# Side-chain swaps in a minibinder for an Alteromonas anti-sigma factor

The target is an Rsd/AlgQ family anti-sigma factor from Alteromonas.

Target sequence: MLSTTEHKTSRGYEVSVVLNNWLNERQQLWVDYCSIAGLTANKSSESSPLPSNRQLASFCELMMDYVSAGHFEIFDILASEDPNGEALRESLYPQLLKTTDQALEFNDAYGGVEEIINPAMFERAVARLGETLAVRFELEDRIIQHLAERFMPIEVDSLS

Starting binder sequence: MRKLTFKQKFVVKGLAFKLGLSIEEAQKEMEKYLSDEEIEALNNMEAVELIEAAYDLYKKIKA

The predicted pose of the binder on its target:
């Protein structure tokens, strides 16, 4: 029994599942970022509560999972049997790598700490990380748009 | 089992993704191919080098 036509449809479904799971992780990552940055707390102009070491460790683990899935799953799909996707990956890769370095640096500094020694430095690192994540998400959105057009003839909501 | 830094875990997670392994299984595979000194050297690498290390290990394991 041949299922050649379902093979192509099945690939699109597999990609859509991977992308949906990845975007769910992104949503959770951003929620956790806002929590560690104190963006969900009442305005206390200069002393946002510092996150617990448990919150920091959980955030850093989620960020590593998200970034890893990009490099080792999503970006490979982008380049697979798709010269336009491969060209897009190559054009974005220097900036993607820079944001990955910045995420790893944050994780090295804060992912295993028992105590935040310098709160002002932490607050600046978190603010910088927020900028890093915003840049990263914009780069990734171009990849998601490309994959959606290739595999899923459903509209990707690009309203920001 | 050895406690890994985030950079070392990044390589292990890459192997896990590529091989379809658990984190523990992927760490054991890395430890088969890299010495303790090589594993420690990952901590001094930039993202591009860590990604290459994961792919190089993946290729060795599949070979």
């Amino acid at each position: 029994m041949l299922s050649t036509t379902e093979h192509k449809t099945s690939r699109g479904y597999e990609v859509s599942v991977v992308l949906n799971n990845w975007l769910n992780e992104r949503q959770q990552l951003w929620v956790d970022y806002c929590s560690i940055a104190g963006l969900t707390a009442n305005k206390s102009s200069e002393s946002s509560p510092l996150p617990s070491n448990r919150q920091l460790a959980s955030f850093c683990e989620l960020m590593m999972d998200y970034v890893s899935a990009g490099h080792f799953e999503i970006f490979d799909i982008l380049a697979s049997e798709d010269p336009n996707g491969e060209a897009l990956r190559e054009s974005l890769y220097p900036q993607l790598l820079k944001t990955t370095d910045q995420a790893l640096e944050f994780n090295d500094a804060y992912g295993g700490v028992e105590e935040i020694i310098n709160p002002a430095m932490f607050e600046r690192a978190v603010a910088r990380l927020g900028e890093t994540l915003a840049v990263r998400f914009e780069l990734e959105d171009r990849i998601i748009q490309h994959l959606a057009e290739r595999f899923m003839p459903i509209e990707v909501d690009s309203l920001s | 089992m050895r406690k890994l830094t985030f950079k070392q875990k990044f390589v292990v997670k890459g192997l896990a993704f590529k091989l379809g392994l658990s984190i523990e299984e992927a760490q054991k595979e890395m430890e088969k191919y890299l010495s303790d000194e090589e594993i420690e050297a990952l901590n001094n690498m930039e993202a591009v080098e860590l990604i290459e290390a994961a792919y190089d290990l993946y290729k060795k394991i599949k070979a």

All structures and binding outcomes here are computed, not measured.

## Facing the target's Asp101 and Phe72

The first variant is Ala47Arg, in helix 4 of the binder. Ala47 rests against the target's Thr100 and Asp101 and makes a backbone hydrogen bond to Asp101. The predicted effect is negative. Arg47 forms a salt bridge with Asp101 and reaches the target's Leu104 and Glu105, but the Thr100 contact and the original hydrogen bond are gone. The binder's Phe6 also shifts away from the target's Cys60 and Gly111. A long side chain probably disturbs the close fit that alanine allows, so the starting design remains the current lead.

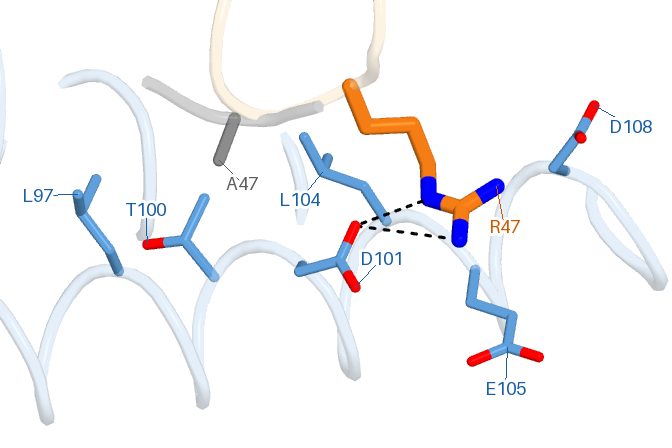
Ala47Arg near the target's Thr100, Asp101, Leu104 and Glu105, with the old side chain in gray, the new one in orange and target residues in blue. These views use one predicted model apiece and draw its polar contacts as dashes; the text counts only contacts that most of the models share.

Phe17Lys changes a residue in binder helix 1 that lies across the target's Ser68, Ala69, Phe72 and Glu73. This swap is predicted to boost binding. Lys17 gives up Phe72 but keeps the other contacts, which its long hydrocarbon stem can supply. No salt bridge appears, though a positive charge plausibly suits a surface bordered by the target's Asp65 and Glu73 better than an aromatic ring does. The variant becomes the current lead, and Lys17 is carried forward.

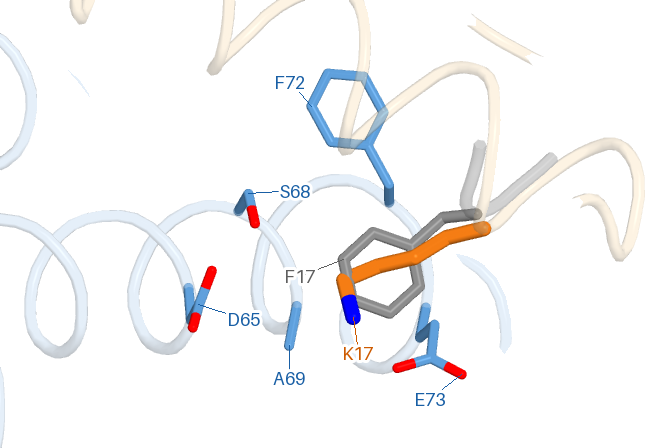
Phe17Lys beside the target's Asp65, Ser68, Ala69, Phe72 and Glu73.

Gly14Tyr puts a ring on helix 1 where glycine only grazes the target's Phe72. Predicted binding is much weaker than for the current lead. Tyr14 does lie against Phe72, but the binder's Lys13 loses its salt bridge to the target's Glu61, and Lys17 leaves the target's Ser68 and Ala69. The likely explanation is that the helix approaches the target too closely here to leave room for a side chain. Gly14 stays.

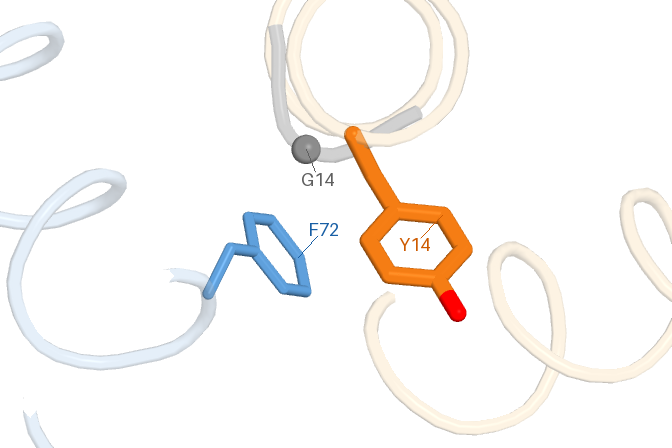
Gly14Tyr next to the target's Phe72.

## Binder helix 3 and the following loop

Asn44Lys alters a position in helix 3 that has no lasting contact with the target. Predicted binding is essentially unchanged. Lys44 finds no steady partner either, and the added charge is presumably too far from the target to matter. The swap is not kept.

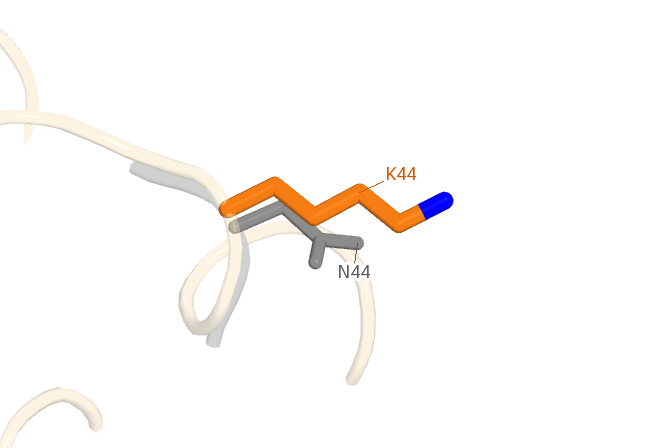
Asn44Lys, with no target residue near enough to be drawn.

Glu46Ala removes a negative charge from the binder's loop, where Glu46 sits close to the like charge of the target's Asp101. The predicted effect is neutral. Ala46 makes only glancing contact with Asp101. Perhaps the repulsion is small to begin with, since a flexible loop glutamate can turn toward water. The current lead keeps Glu46.

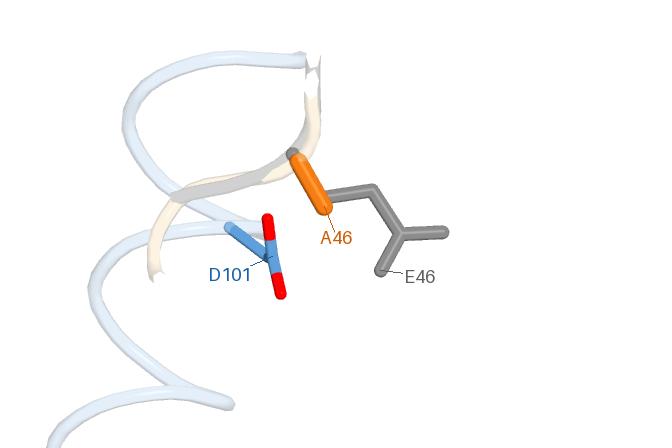
Glu46Ala near the target's Asp101.

## Along binder helix 1

Phe10Trp enlarges a ring that, in the current lead, nestles among the target's Met64, Ser68, Phe72, Thr100 and Leu104. The swap is predicted to diminish binding. Trp10 stays against Met64 and Ser68 and adds a hydrogen bond to the Met64 backbone, but loses Phe72, Thr100 and Leu104. Nearby, the binder's Lys9 loses its salt bridge to the target's Glu61, while Lys7 gains one to the target's Asp108. The larger ring seems unable to settle into the pocket as phenylalanine does, and it is dropped.

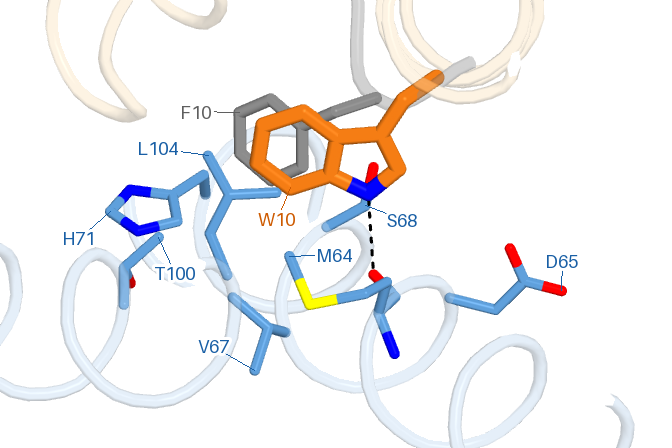
Phe10Trp among the target's Met64, Ser68, Thr100 and Leu104.

Phe10Tyr adds only a hydroxyl to the same ring, in the same largely nonpolar pocket. Predicted binding is weaker. Tyr10 keeps the target's Met64, Ser68, Phe72 and Thr100 and trades Leu104 for Val67, and the binder's Lys7 again pairs with the target's Asp108. The hydroxyl shows no hydrogen bond to the target, so burying it may carry a cost. Both swaps suggest a pocket suited to the size and nonpolar character of Phe10, which stays.

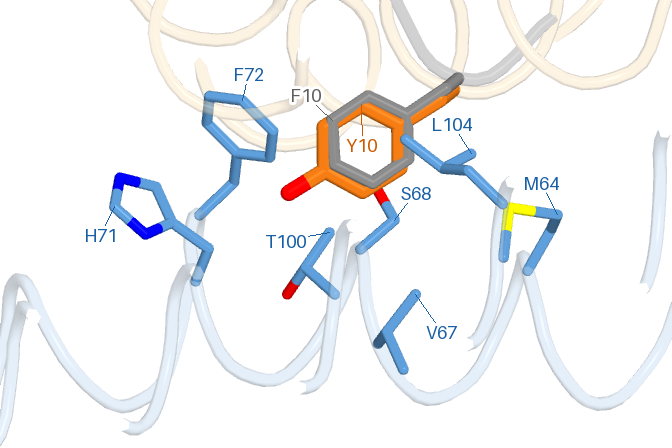
Phe10Tyr with the target's Met64, Val67, Ser68, Phe72, Thr100 and Leu104.

Gly14Ser places a small polar side chain where glycine just brushes the target's Phe72. The predicted effect is strongly negative. Ser14 presses against Phe72 with no other change in contacts, so the contacts alone do not explain so large a drop. Together with the tyrosine variant, it suggests that even a small group crowds the target's ring. Serine is not adopted.

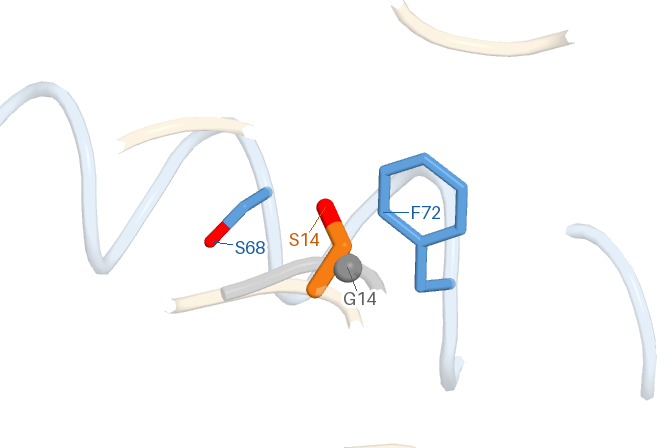
Gly14Ser beside the target's Ser68 and Phe72.

Phe6Tyr adds a hydroxyl near the start of helix 1, where Phe6 touches the target's Cys60, Met64, Asn107 and Gly111. Predicted binding is about the same. Tyr6 donates a hydrogen bond to the backbone of Gly111, in a target loop, but no longer touches Met64. The polar gain and the nonpolar loss may roughly cancel. The current lead is unchanged.

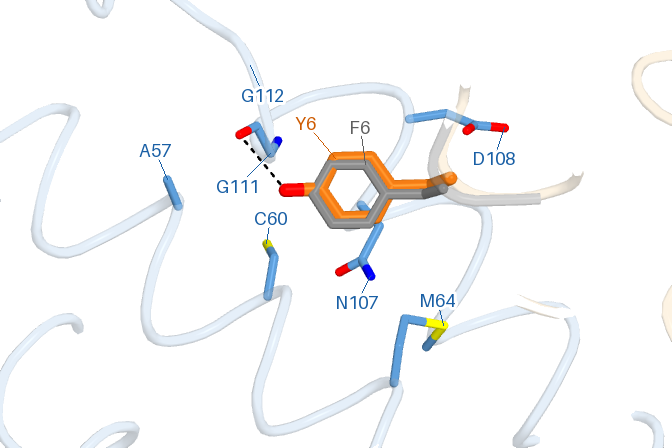
Phe6Tyr near the target's Cys60, Met64, Asn107 and Gly111.

Gly14Gln brings a longer, flexible side chain to the site of glycine's faint contact with the target's Phe72. It is predicted to diminish binding sharply. The variant cannot be placed on the target with confidence, so there are no reliable new contacts to describe. Aromatic, small and flexible replacements all fare badly, which points to a lack of space more than to any particular chemistry. The binder keeps Gly14.

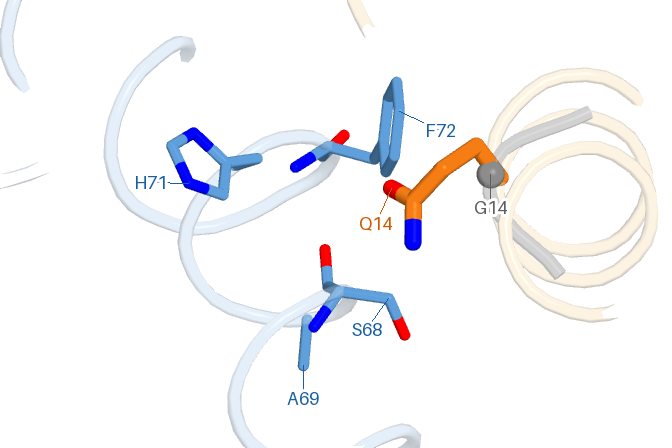
Gly14Gln laid onto the earlier design's pose, near the target's Ser68, Ala69, His71 and Phe72.

## The target's acidic side chains

Glu46Asn puts a neutral amide in place of the loop glutamate that lies near the target's Asp101. The predicted effect is negative. Asn46 hardly reaches Asp101. Elsewhere, the binder's Lys17 loses the target's Ser68, while Lys7 and Phe10 pick up the target's Asp108 and His71, respectively. These shifts do not clearly account for the result. Neither alanine nor asparagine gains anything by removing the charge, and Glu46 is retained.

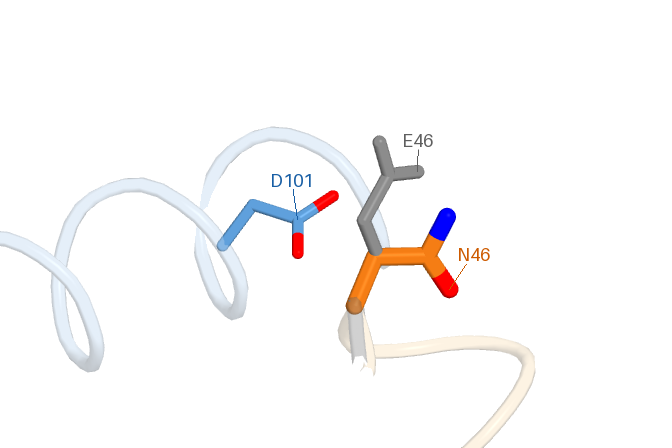
Glu46Asn close to the target's Asp101.

Lys13Arg exchanges one positive residue for another in helix 1. Lys13 forms salt bridges with the target's Glu61 and Asp65, and its stem lies along Met64 and Asp65. Predicted binding holds roughly level. Arg13 preserves the salt bridges and the Met64 contact, so it appears to do much the same job. The current lead keeps lysine.

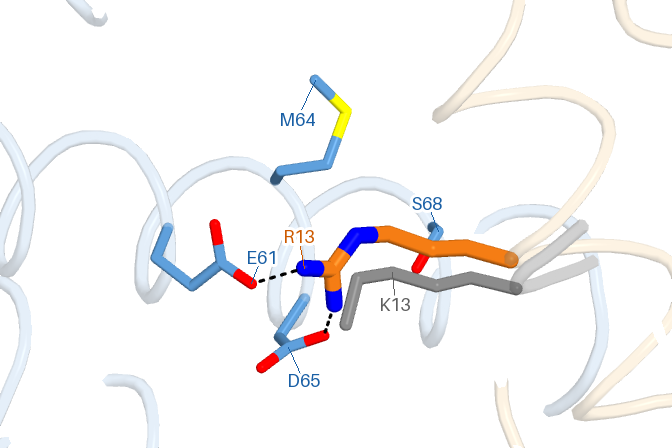
Lys13Arg facing the target's Glu61, Met64 and Asp65.

Ala47Arg returns, this time on the lead that carries Lys17. Ala47 still sits against the target's Thr100 and Asp101, with its backbone hydrogen bond to Asp101. Predicted binding is again weaker. Arg47 makes salt bridges with the target's Asp101 and Asp108, hydrogen-bonds to the Asp101 backbone and touches Leu104 and Glu105. However, both position 47 and the binder's Phe10 lose the target's Thr100. The added charge pairs apparently cannot make up for the loss of close seating, and arginine is set aside.

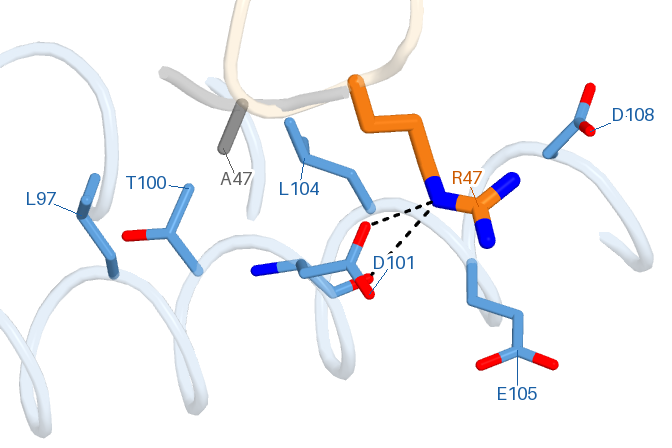
Ala47Arg with the target's Thr100, Asp101, Leu104, Glu105 and Asp108.

Ala47Asp introduces a shorter, acidic side chain where alanine meets the target's Thr100 and Asp101. Here the predicted effect is large and negative. Asp47 lies directly against the like charge of Asp101, the backbone hydrogen bond disappears, and neither Asp47 nor the binder's Phe10 touches Thr100. Repulsion probably compounds the poor fit already seen with arginine. Ala47 stays.

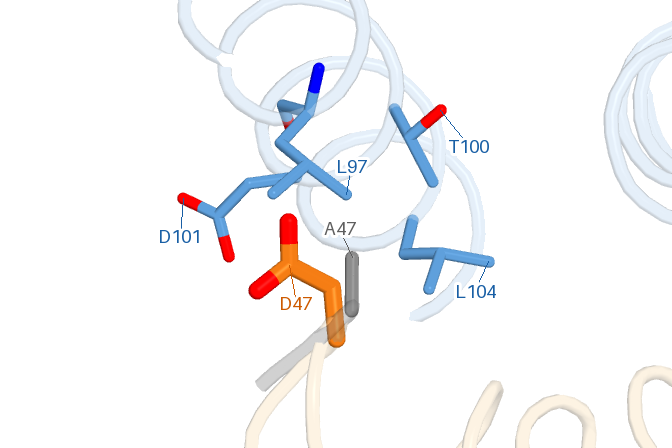
Ala47Asp beside the target's Thr100 and Asp101.

## The target's Met64 and Phe72 surfaces

Phe6Trp widens the binder ring that contacts the target's Cys60, Met64, Asn107 and Gly111. Predicted binding is stronger. Trp6 keeps all of these, extends to the target's Glu61 and donates a hydrogen bond to the Asn107 backbone. The binder's Phe10 also gains the target's His71. This site seems to have room for a larger ring, and tryptophan, unlike tyrosine, adds its hydrogen bond without giving up Met64. The variant, with Trp6 and Lys17, becomes the current lead.

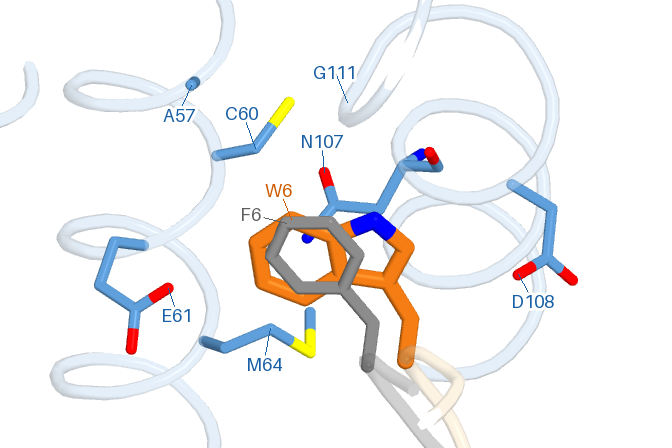
Phe6Trp among the target's Cys60, Glu61, Met64, Asn107 and Gly111.

Lys13Ile substitutes a branched, nonpolar residue for the lysine that pairs with the target's Glu61 and Asp65 and leans on Met64. The predicted effect is close to neutral. Ile13 loses the salt bridges but lies against the target's Met64 and Ser68, while the binder's Lys17 now forms salt bridges with the target's Asp65 and Glu73. That compensation may explain why the charge at position 13 is dispensable here. The swap is not carried forward.

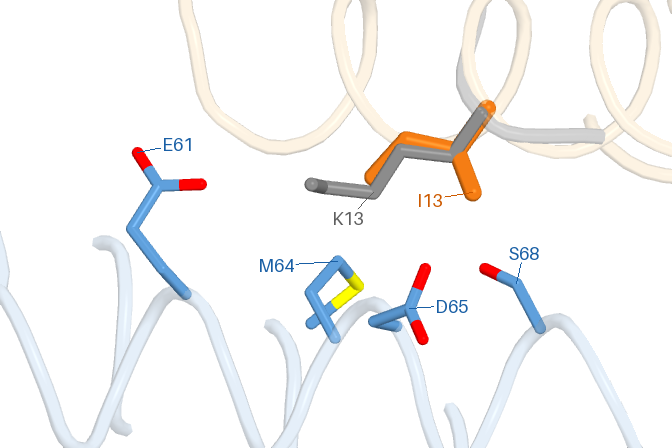
Lys13Ile near the target's Glu61, Met64, Asp65 and Ser68.

Ala54Tyr adds bulk in helix 4, where the methyl group of Ala54 touches the target's Phe72. This variant is predicted to diminish binding. Tyr54 also touches Phe72, but the binder's Lys18 and Tyr55 lose their contacts with that ring, and Lys17 loses the target's Ser68. One large side chain probably displaces several well-placed neighbours. Ala54 is kept.

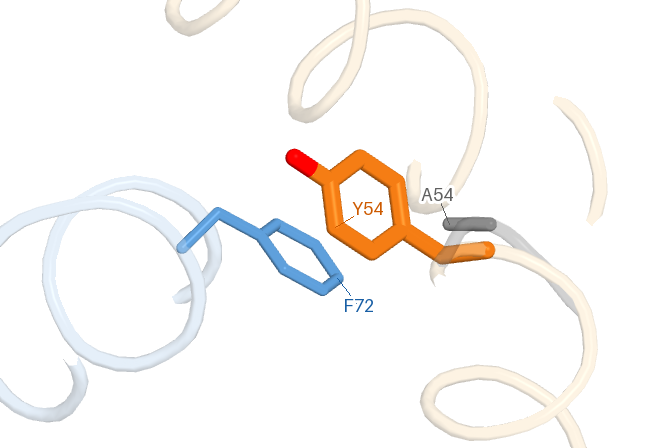
Ala54Tyr next to the target's Phe72.

## What this target wants from a binder

The best design overall carries Phe6Trp and Phe17Lys. Its predicted binding is much stronger than that of the starting design, and its interface is modelled with confidence.

Final binder sequence: MRKLTWKQKFVVKGLAKKLGLSIEEAQKEMEKYLSDEEIEALNNMEAVELIEAAYDLYKKIKA

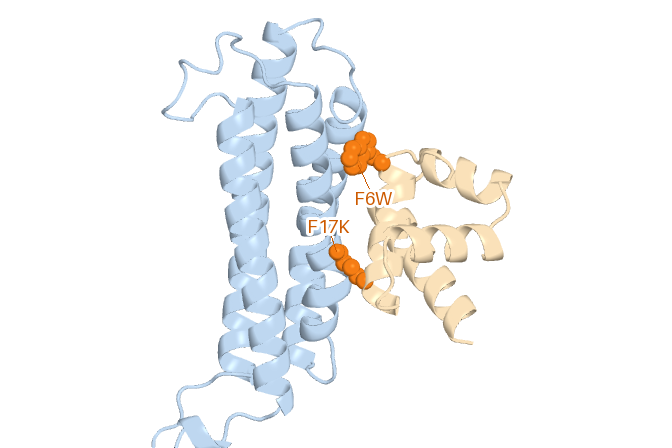
The whole final complex, with the target in pale blue, the binder in pale orange and the side chains that differ from the start as orange spheres.

The predictions favor aromatic anchors on binder helix 1, each matched to its site. Position 6 does best with tryptophan, which covers the target's Cys60 and Met64 and hydrogen-bonds to the Asn107 backbone. Position 10 prefers phenylalanine to tyrosine or tryptophan in the pocket formed by the target's Met64, Ser68, His71, Phe72 and Thr100.

Close approaches call for small residues: glycine at binder position 14 and alanine at 54, both facing the target's Phe72, and alanine at 47, facing the target's Thr100 and Asp101. The binder's Val48 meets the target's Leu97, and its Ile51 and Tyr55 help enclose Phe72, though these positions are not varied.

Along the target's acidic edge, the predictions favor lysine over phenylalanine at binder position 17. The binder's Lys9 and Lys18, also not varied, pair with the target's Glu61 and Asp76, respectively. Position 13 accepts lysine, arginine or isoleucine, and the swaps tried at 44 and 46 offer no predicted gain.

The changes to avoid are any side chain at position 14, an acid at 47, and extra bulk at 10, 47 or 54. In these models, a new salt bridge or hydrogen bond does not pay for itself when it disturbs a close fit.